The binder in this study covers a patch of β-sheet, with an adjoining helix and loops, on a DUF3887 domain-containing protein from Flammeovirga. The surface mixes aromatic and aliphatic side chains with amides and acids. All structures and binding effects here are computed predictions, not measurements, and may be mistaken.

Target sequence: MKLLQLLSILFFLALSNTSFSQTRFEVAEMSAYPEFTQREKEQFEHLAVEAKETEEGIELAFLSGQESNNKYINTYEYQKKENGEKIYTERSEDGHVIVMISYKKNLFSKDQIVMQQFSNNGFLMGSFIFEEAR

The starting binder, a 116-residue nanobody: EVQLVESGGGQVETGGSLRLSCQASGSLFSRLTLAWFRQRPGKEREFVATIDGPLGSTTYGSSVKGRFTISRDNAKSTVYLQMNSLKPEDTAVYYCYARGFIFNSWGQGTQVTVSS

A model of the two together, with the target as the first chain:
């Protein structure tokens, strides 16, 4: 009798203790061409990202430590899965890839998002590596 | 985040010329990709012209190619749209757009009216 009530409480607690919906990432590496200035590094080094996958793509919410807006939200279209990584893109009006997102889910280590940004004619302007915050 | 302010809109006769300016705030101007978009009455916003940050490469919408020229002055943090051989179909609100690292910004728009 009390054991079944205890098992019911433990089962209810296990069900109510579901995993959290938000996946938060933080800047681990950044690069630019030409190199980031000190002021640019300060602008981005504390940037955080919350990621939400959908069937059509991925939504990235960028979080600044600044007092103005808390979030800047953009979406990227799903393209393919390659070498175990999901690939998403944003294109310019003339169809060139201007952002490429690689989302790598890892079983035993932190997930990673690699973001590469290109000029309209394909010059790599810079990249960010975001790592899962645990 | 970059703030953008357009100016130079107004009324002009068919065949005339007008130059739009967009002043950007921020220290990253030379890395920005800058563009002009327009919204004609009753239509969706459409691409007009873009100029790449690092390389300065330009691309134009088919309806304006050969008549419009986008340019930038990094020292003044300003992008320009020189509009020549204007037609009544060019009547629209013109918007400045900037794409930086991660963050994008739109201007408030400036009205261009081309009279017959």
């Amino acid at each position: 009798m009390k054991l079944l009530q205890l098992l019911s409480i433990l089962f209810f607690l296990a069900l109510s203790n579901t995993s959290f919906s938000q996946t938060r990432f933080e800047v681990a590496e950044m690069s630019a061409y030409p190199e980031f200035t000190q002021r640019e590094k300060e602008q981005f080094e504390h940037l955080a990202v919350e990621a939400k996958e959908t069937e059509e793509g991925i939504e990235l919410a960028f979080l600044s430590g600044q007092e103005s807006n808390n979030k800047y939200i953009n979406t990227y279209e799903y393209q393919k899965k390659e070498n175990g990584e999901k690939i998403y893109t944003e294109r310019s009006e003339d169809g060139h890839v201007i952002v490429m997102i690689s989302y790598k889910k890892n079983l035993f280590s932190k997930d990673q998002i690699v973001m590469q940004q290109f000029s309209n004619n394909g010059f790599l302007m810079g990249s960010f590596i975001f790592e899962e915050a645990r | 985040e970059v703030q953008l302010v357009e100016s130079g809109g107004g009324q002009v006769e068919t065949g005339g010329s007008l130059r739009l300016s967009c002043q950007a705030s921020g220290s990253l101007f030379s890395r920005l990709t800058l563009a002009w978009f327009r919204q004609r009455p009753g239509k969706e916003r459409e691409f007009v012209a873009t100029i790449d940050g690092p390389l300065g490469s330009t691309t134009y919408g088919s309806s304006v190619k050969g008549r419009f020229t986008i340019s930038r002055d990094n020292a003044k943090s300003t992008v320009y749209l020189q509009m020549n051989s204007l037609k009544p179909e060019d009547t629209a609100v013109y918007y400045c757009y900037a794409r930086g690292f991660i963050f994008n910004s739109w201007g408030q728009g400036t009205q261009v009216t081309v009279s017959s």

Residues are numbered sequentially along each chain, not by an antibody scheme. At the outset, the binder's CDR1 loop meets the target around Glu40, CDR2 lies near Asn120 and Phe123, and CDR3 reaches across the sheet from Phe128 to Tyr72. Each round makes substitutions in the current lead and is compared with it.

What does L28M/F101L do to the starting design? The result is superior by the score and becomes the current lead. In CDR1, Leu28 touches only the target's Glu40, whereas the longer, flexible methionine also reaches Gln43 and Phe44 along the helix. Neighbouring Ser27 gains a hydrogen bond to Gln43. In CDR3, Leu101 gives up much of phenylalanine's broad footprint, keeping the target's Phe36 and Met125 and adding a backbone hydrogen bond to Gln117. Better helix coverage may explain the gain, but the two substitutions cannot be separated.

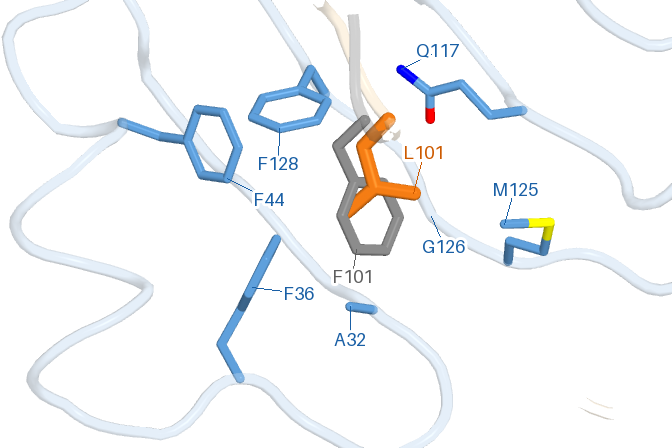
F101L near the target's Phe36, Gln117 and Met125, with the old side chain gray, the new one orange and target residues blue. Throughout, dashed lines are the polar contacts of just the one model drawn; some don't hold up in repeat predictions, and the text doesn't count them.

How does T59D/L101F compare with that lead? It is inferior by the score. Phe101 recovers its wide contact with the target, including Ala32, Phe44 and Phe128, although the binder's Met28 slips off Gln43 and its Ile102 off Leu47. In CDR2, Thr59 had hydrogen-bonded to the target's Asp94, and aspartate instead puts one negative charge beside another. That repulsion is a plausible cause of the decline.

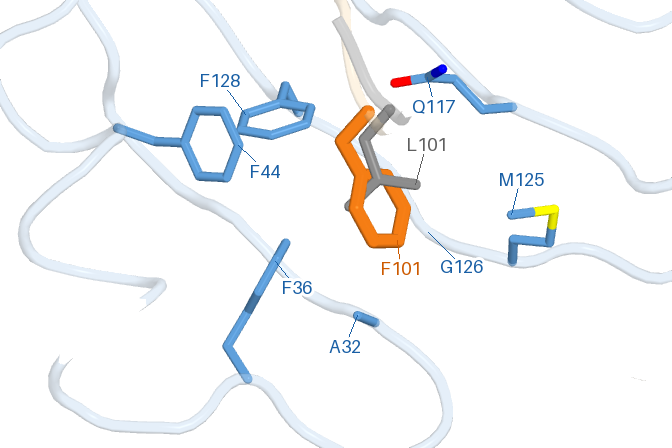
L101F with the target's Phe36, Phe44, Gln117 and Phe128.

What follows from T50N/P54F, both in CDR2? The score is essentially unchanged, and the current lead stays. Asn50 rests against the target's Asn120, which threonine only grazes. Phe54 leaves proline's partner, Met125, for the target's Tyr33 and Pro34. An aromatic ring suits such neighbours, but the trade brings no apparent net benefit.

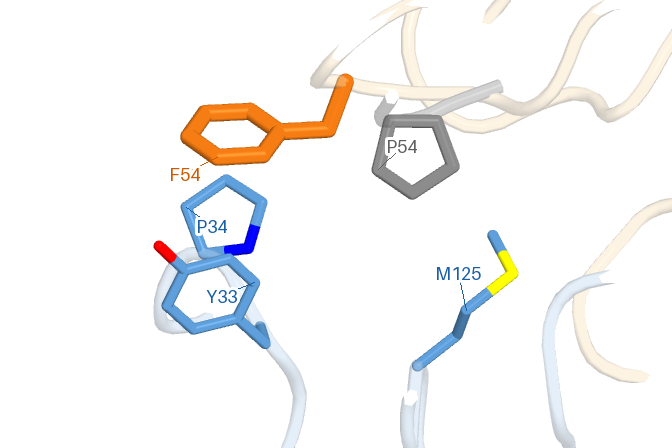
P54F with the target's Tyr33, Pro34 and Met125.

Where does D52E/N104R stand? Superior by the score, it takes over as the current lead. At the end of CDR3, Asn104 touches and hydrogen-bonds to the target's Tyr72. Arg104 also lies against that residue, bonding to it through the backbone, and its long, positive side chain forms a salt bridge with Glu90. In CDR2, Glu52 keeps aspartate's packing on the target's Ser119 and Asn120 and its bond to the Asn120 backbone, but loses bonds to Asn121 and the Asn120 side chain. The binder's Leu101 also gains contact with Phe128. The salt bridge is an attractive explanation, though it is not tested alone.

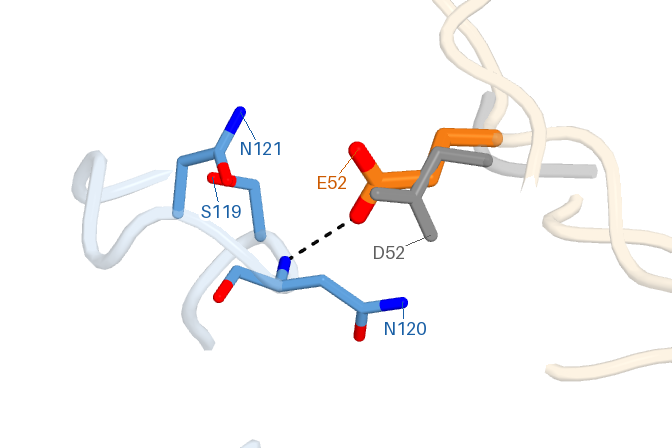
D52E beside the target's Ser119, Asn120 and Asn121.

What is the effect of R31S/T59I? This design is far inferior by the score. Arg31 in CDR1 hydrogen-bonds to the backbone of the target's Pro34 and Glu35, leans on Phe36 and forms a salt bridge with Glu40. Serine, short and uncharged, holds no lasting contact, and nearby Ser27 and Met28 lose the target's Gln43. Ile59 sits closer against Asp94 than threonine does, but cannot hydrogen-bond through its side chain. Losing the arginine's network probably matters most.

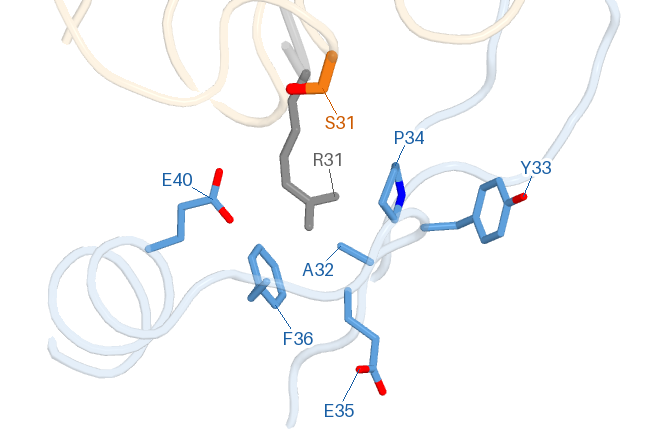
R31S with the target's Pro34, Glu35, Phe36 and Glu40.

And if the same positions receive R31L/T59S? Again the outcome is far inferior by the score. The complex cannot be modelled with confidence, so no new contacts can be described. Leucine has hydrophobic bulk but lacks arginine's charge and hydrogen-bond donors, while Thr59 is only brushing the target's Asp94 in the lead. Two different replacements now suggest that Arg31's polar tip is important, although position 59 changes both times.

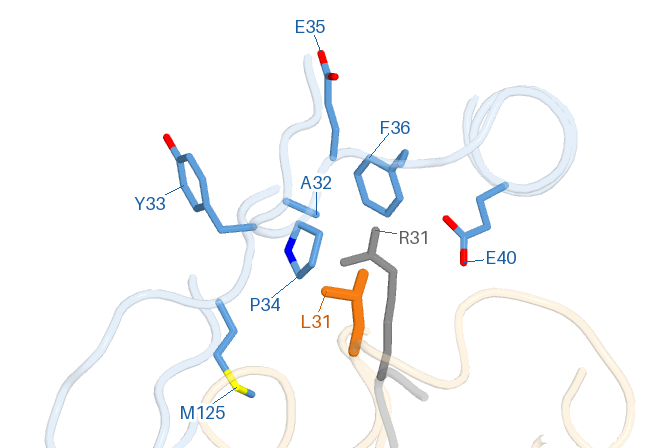
R31L and the target's Pro34, Glu35, Phe36 and Glu40.

How does CDR3 respond to I102V/R104E? By the score, the variant is far inferior. Ile102 fits among the target's Phe44, Leu47, Phe62, Met115 and Phe128, and valine, one carbon smaller, no longer reaches Phe44 or Phe128. Glu104 still touches the target's Tyr72 but loses the backbone bond and the salt bridge to Glu90, which pairs with the binder's Arg99 instead. An underfilled hydrophobic pocket and a reversed charge could each contribute.

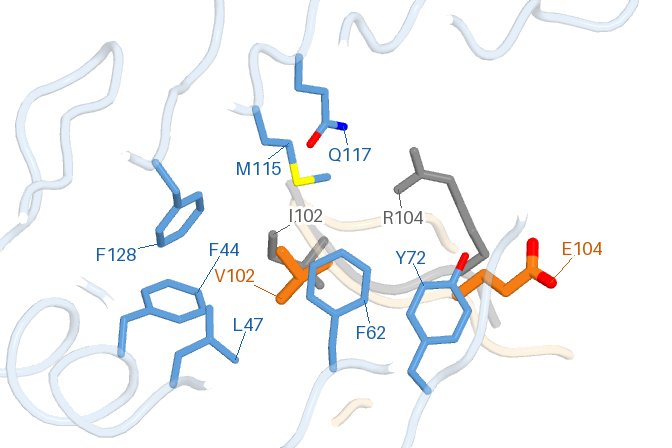
I102V/R104E with the target's Phe44, Leu47, Phe62, Tyr72, Met115 and Phe128.

What comes of L34M/L101F? It is about level with the current lead, which is retained. Neither leucine nor methionine at the binder's position 34 in CDR1 engages the target steadily. Phe101 adds the target's Ala32, Phe44 and Gly126 to leucine's contacts, but Ile102 loses Phe44 and Phe128, and the binder's Leu55 loses Phe123. The adjacent CDR3 side chains seem to compete for one surface. This result also suggests that Asp59 was the larger problem in the second round.

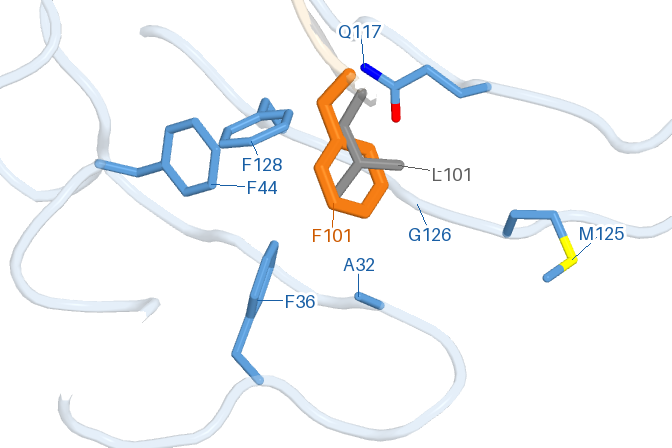
L101F with the target's Ala32, Phe36, Phe44, Gly126 and Phe128.

What happens with the larger aromatics of M28F/F103W? The score shows no real difference, so neither is carried forward. Phe28 keeps the target's Glu40 and Gln43 but exchanges Phe44 for Arg39. In CDR3, Trp103 retains phenylalanine's contact with the target's Tyr72 and extends to Phe44 and Leu47. Both rings appear to be accommodated, yet the added surface does not translate into stronger predicted binding.

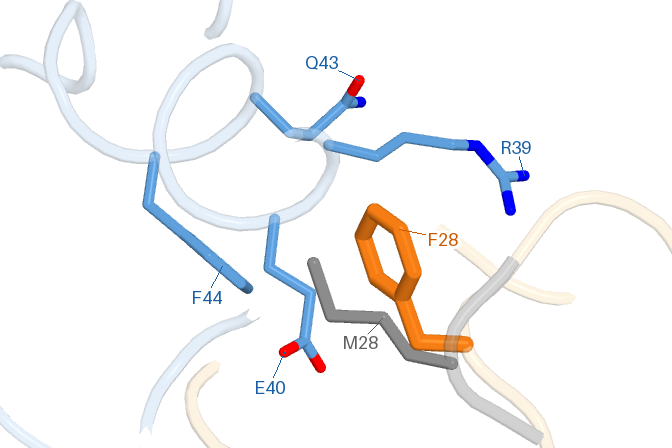
M28F along the target's Arg39, Glu40, Gln43 and Phe44.

How does R99Q/L101F fare? It comes out inferior by the score. Arg99 in CDR3 lies against the target's Ile98 and hydrogen-bonds to Asn120, while the shorter, neutral glutamine keeps only Ile98. Phe101 once more spreads onto the target's Ala32 and Phe44 as Ile102 loses Phe44 and Phe128. Since L101F appeared in a level design earlier, the loss of arginine's reach and charge is the likelier cause.

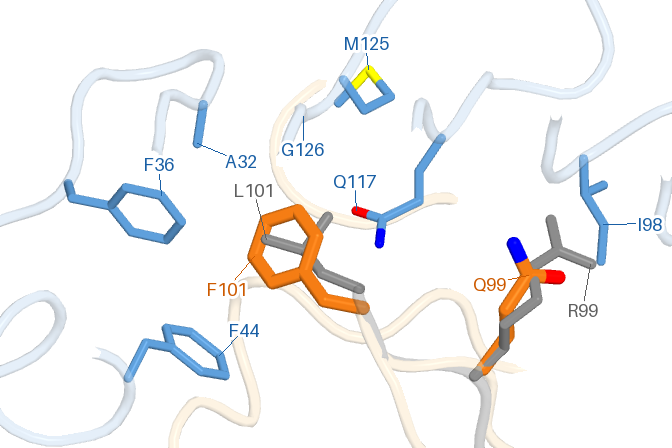
R99Q/L101F with the target's Ala32, Phe36, Phe44, Ile98 and Gln117.

What about R99M/I102T? The pair is far inferior by the score, and no reliable binding arrangement emerges. Methionine could in principle mimic arginine's aliphatic stem against the target's Ile98, but not its hydrogen bond to Asn120. Threonine puts a smaller, polar side chain where Ile102 meets a hydrophobic cluster. Either change might be damaging, and their shares are unknown.

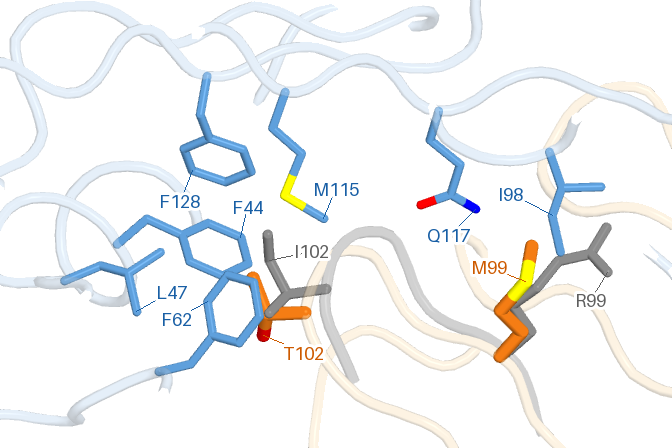
R99M/I102T and the target's Phe44, Phe62, Ile98, Met115 and Phe128.

What do the two valines of E52V/F103V bring? They give a design far inferior by the score. Val52 has no side-chain hydrogen-bonding group, and it leaves the target's Ser119 and Asn120 for Met125. Val103 loses phenylalanine's hold on the target's Tyr72, and the binder's Arg104 comes away from that residue too. Some contacts form elsewhere, such as the binder's Leu55 with Tyr33, but they apparently cannot offset the losses at both sites.

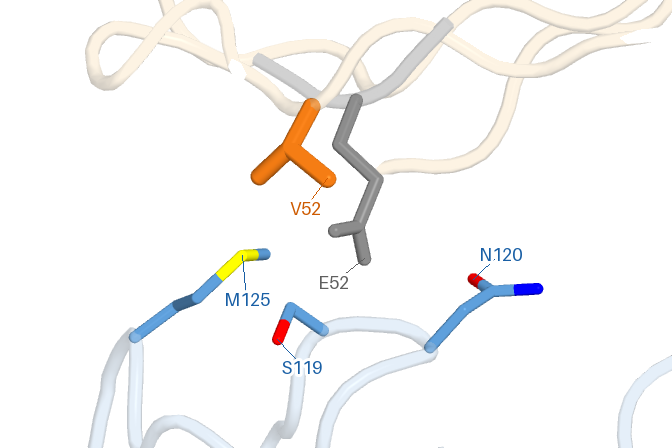
E52V with the target's Ser119, Asn120 and Met125.

Where does R99G/F103W land? Far inferior by the score, it has a placement too uncertain to read contacts from. Glycine removes the side chain that meets the target's Ile98 and Asn120, and may loosen the base of CDR3. Trp103 was tolerated alongside Phe28, so suspicion falls mainly on Gly99. Every design that replaces Arg99 has fallen behind, though always with a second substitution.

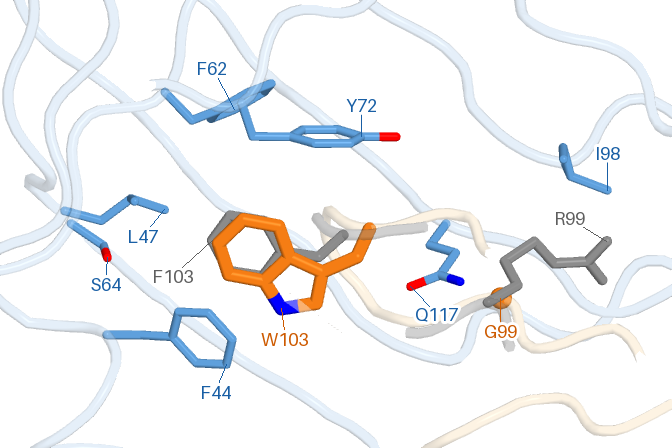
R99G/F103W and the target's Phe44, Leu47, Tyr72 and Ile98.

How do the conservative substitutions L55M/L101I perform? The score rates the result inferior. In CDR2, Met55 keeps the target's Phe123 but loses leucine's contact with Met125. Ile101 retains the target's Phe36 and Phe128 and its backbone bond to Gln117, and gains Phe44, while Ile102 loses Phe44 and Phe128 and Met28 loses Gln43. Shape may matter as well as hydrophobicity, but the contacts do not settle the cause, since similar Ile102 losses accompanied a level result with Phe101.

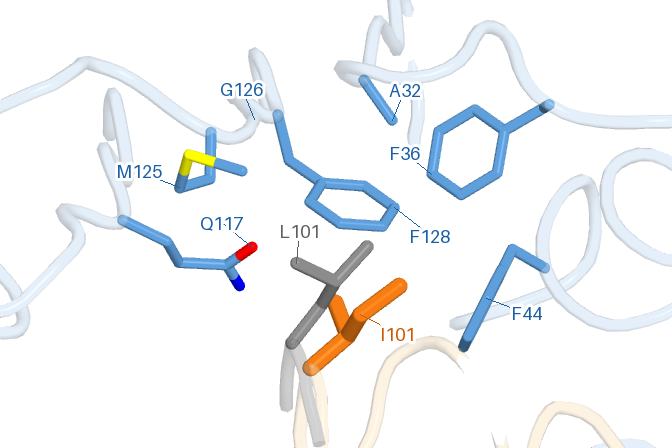
L101I with the target's Phe36, Phe44, Gln117 and Phe128.

What is the result of F103Y/R104Q? This variant is inferior by the score. Tyr103 touches the target's Tyr72 just as phenylalanine does, with no new partner for its hydroxyl. Gln104 keeps the backbone bond to Tyr72 but no longer packs against it, and a neutral hydrogen bond to Glu90 replaces the salt bridge. Together with the larger drop in the Glu104 design, this suggests a preference for positive charge here.

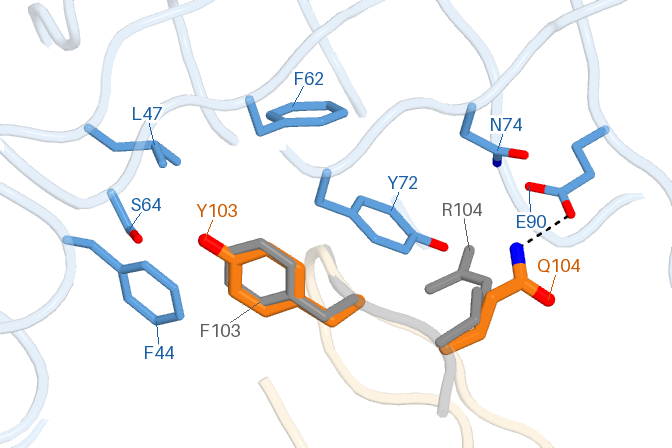
F103Y/R104Q with the target's Phe62, Tyr72 and Glu90.

How does CDR2 take T50S/E52R? The design proves inferior by the score. Ser50 loses threonine's faint touch on the target's Asn120. Arg52 still lies against Asn120 but gives up Ser119 and the hydrogen bond to the Asn120 backbone, while the binder's Pro54 and Leu55 lose Met125 and Phe123 respectively. Glutamate accepts hydrogen bonds whereas arginine donates them, so this target loop may prefer an acceptor, which also fits the valine result.

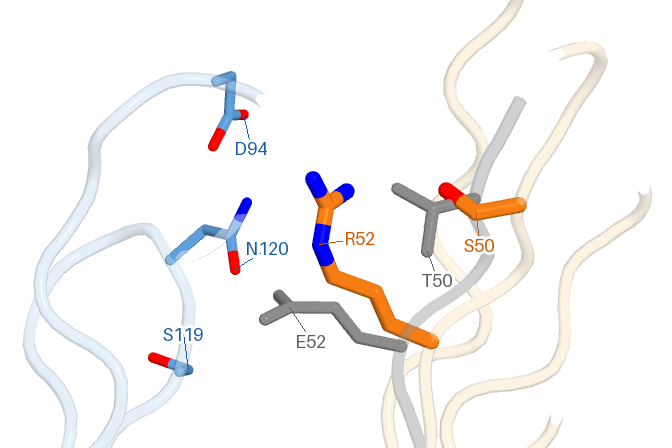
T50S/E52R near the target's Asp94, Ser119 and Asn120.

The best design overall is the lead from the fourth round, carrying L28M/D52E/F101L/N104R. It is far superior to the start by the score, and its interface is predicted with confidence.

Final sequence: EVQLVESGGGQVETGGSLRLSCQASGSMFSRLTLAWFRQRPGKEREFVATIEGPLGSTTYGSSVKGRFTISRDNAKSTVYLQMNSLKPEDTAVYYCYARGLIFRSWGQGTQVTVSS

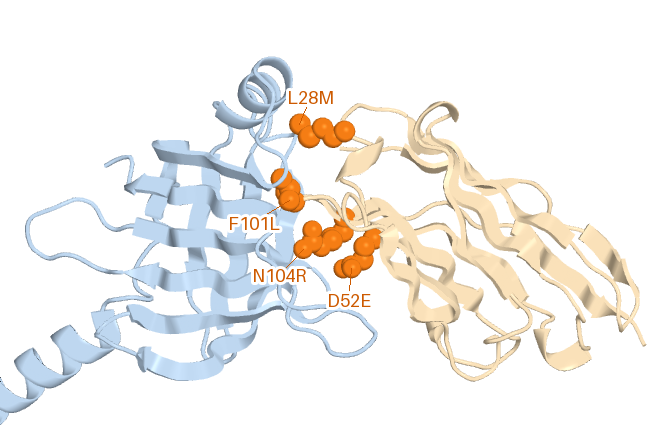
The whole final complex, with the target pale blue, the binder pale orange and side chains that differ from the start as orange spheres.

For this target, the predictions favor a hydrophobic CDR3 core surrounded by specific polar contacts. The binder's position 102 is best served by isoleucine, filling the pocket around the target's Phe62 and Met115. Leucine suits position 101, with phenylalanine apparently tolerated, and position 103 calls for an aromatic ring against the target's Tyr72. Arginine is favored at 31 for the target's Glu40 and nearby backbone, at 99 for Ile98 and Asn120, and at 104 for Glu90. An acidic side chain at 52 engages the target's Asn120 loop, while Met28 covers the helix and Leu55 covers Phe123 and Met125.

The predictions argue against replacing those arginines, shrinking positions 102 or 103, putting valine or arginine at 52, or placing an acid at 59 or 104 near the target's own acids. Extra bulk at 28, 54 or 103 shows no clear benefit. Because the substitutions come in pairs, each single-position preference remains an inference.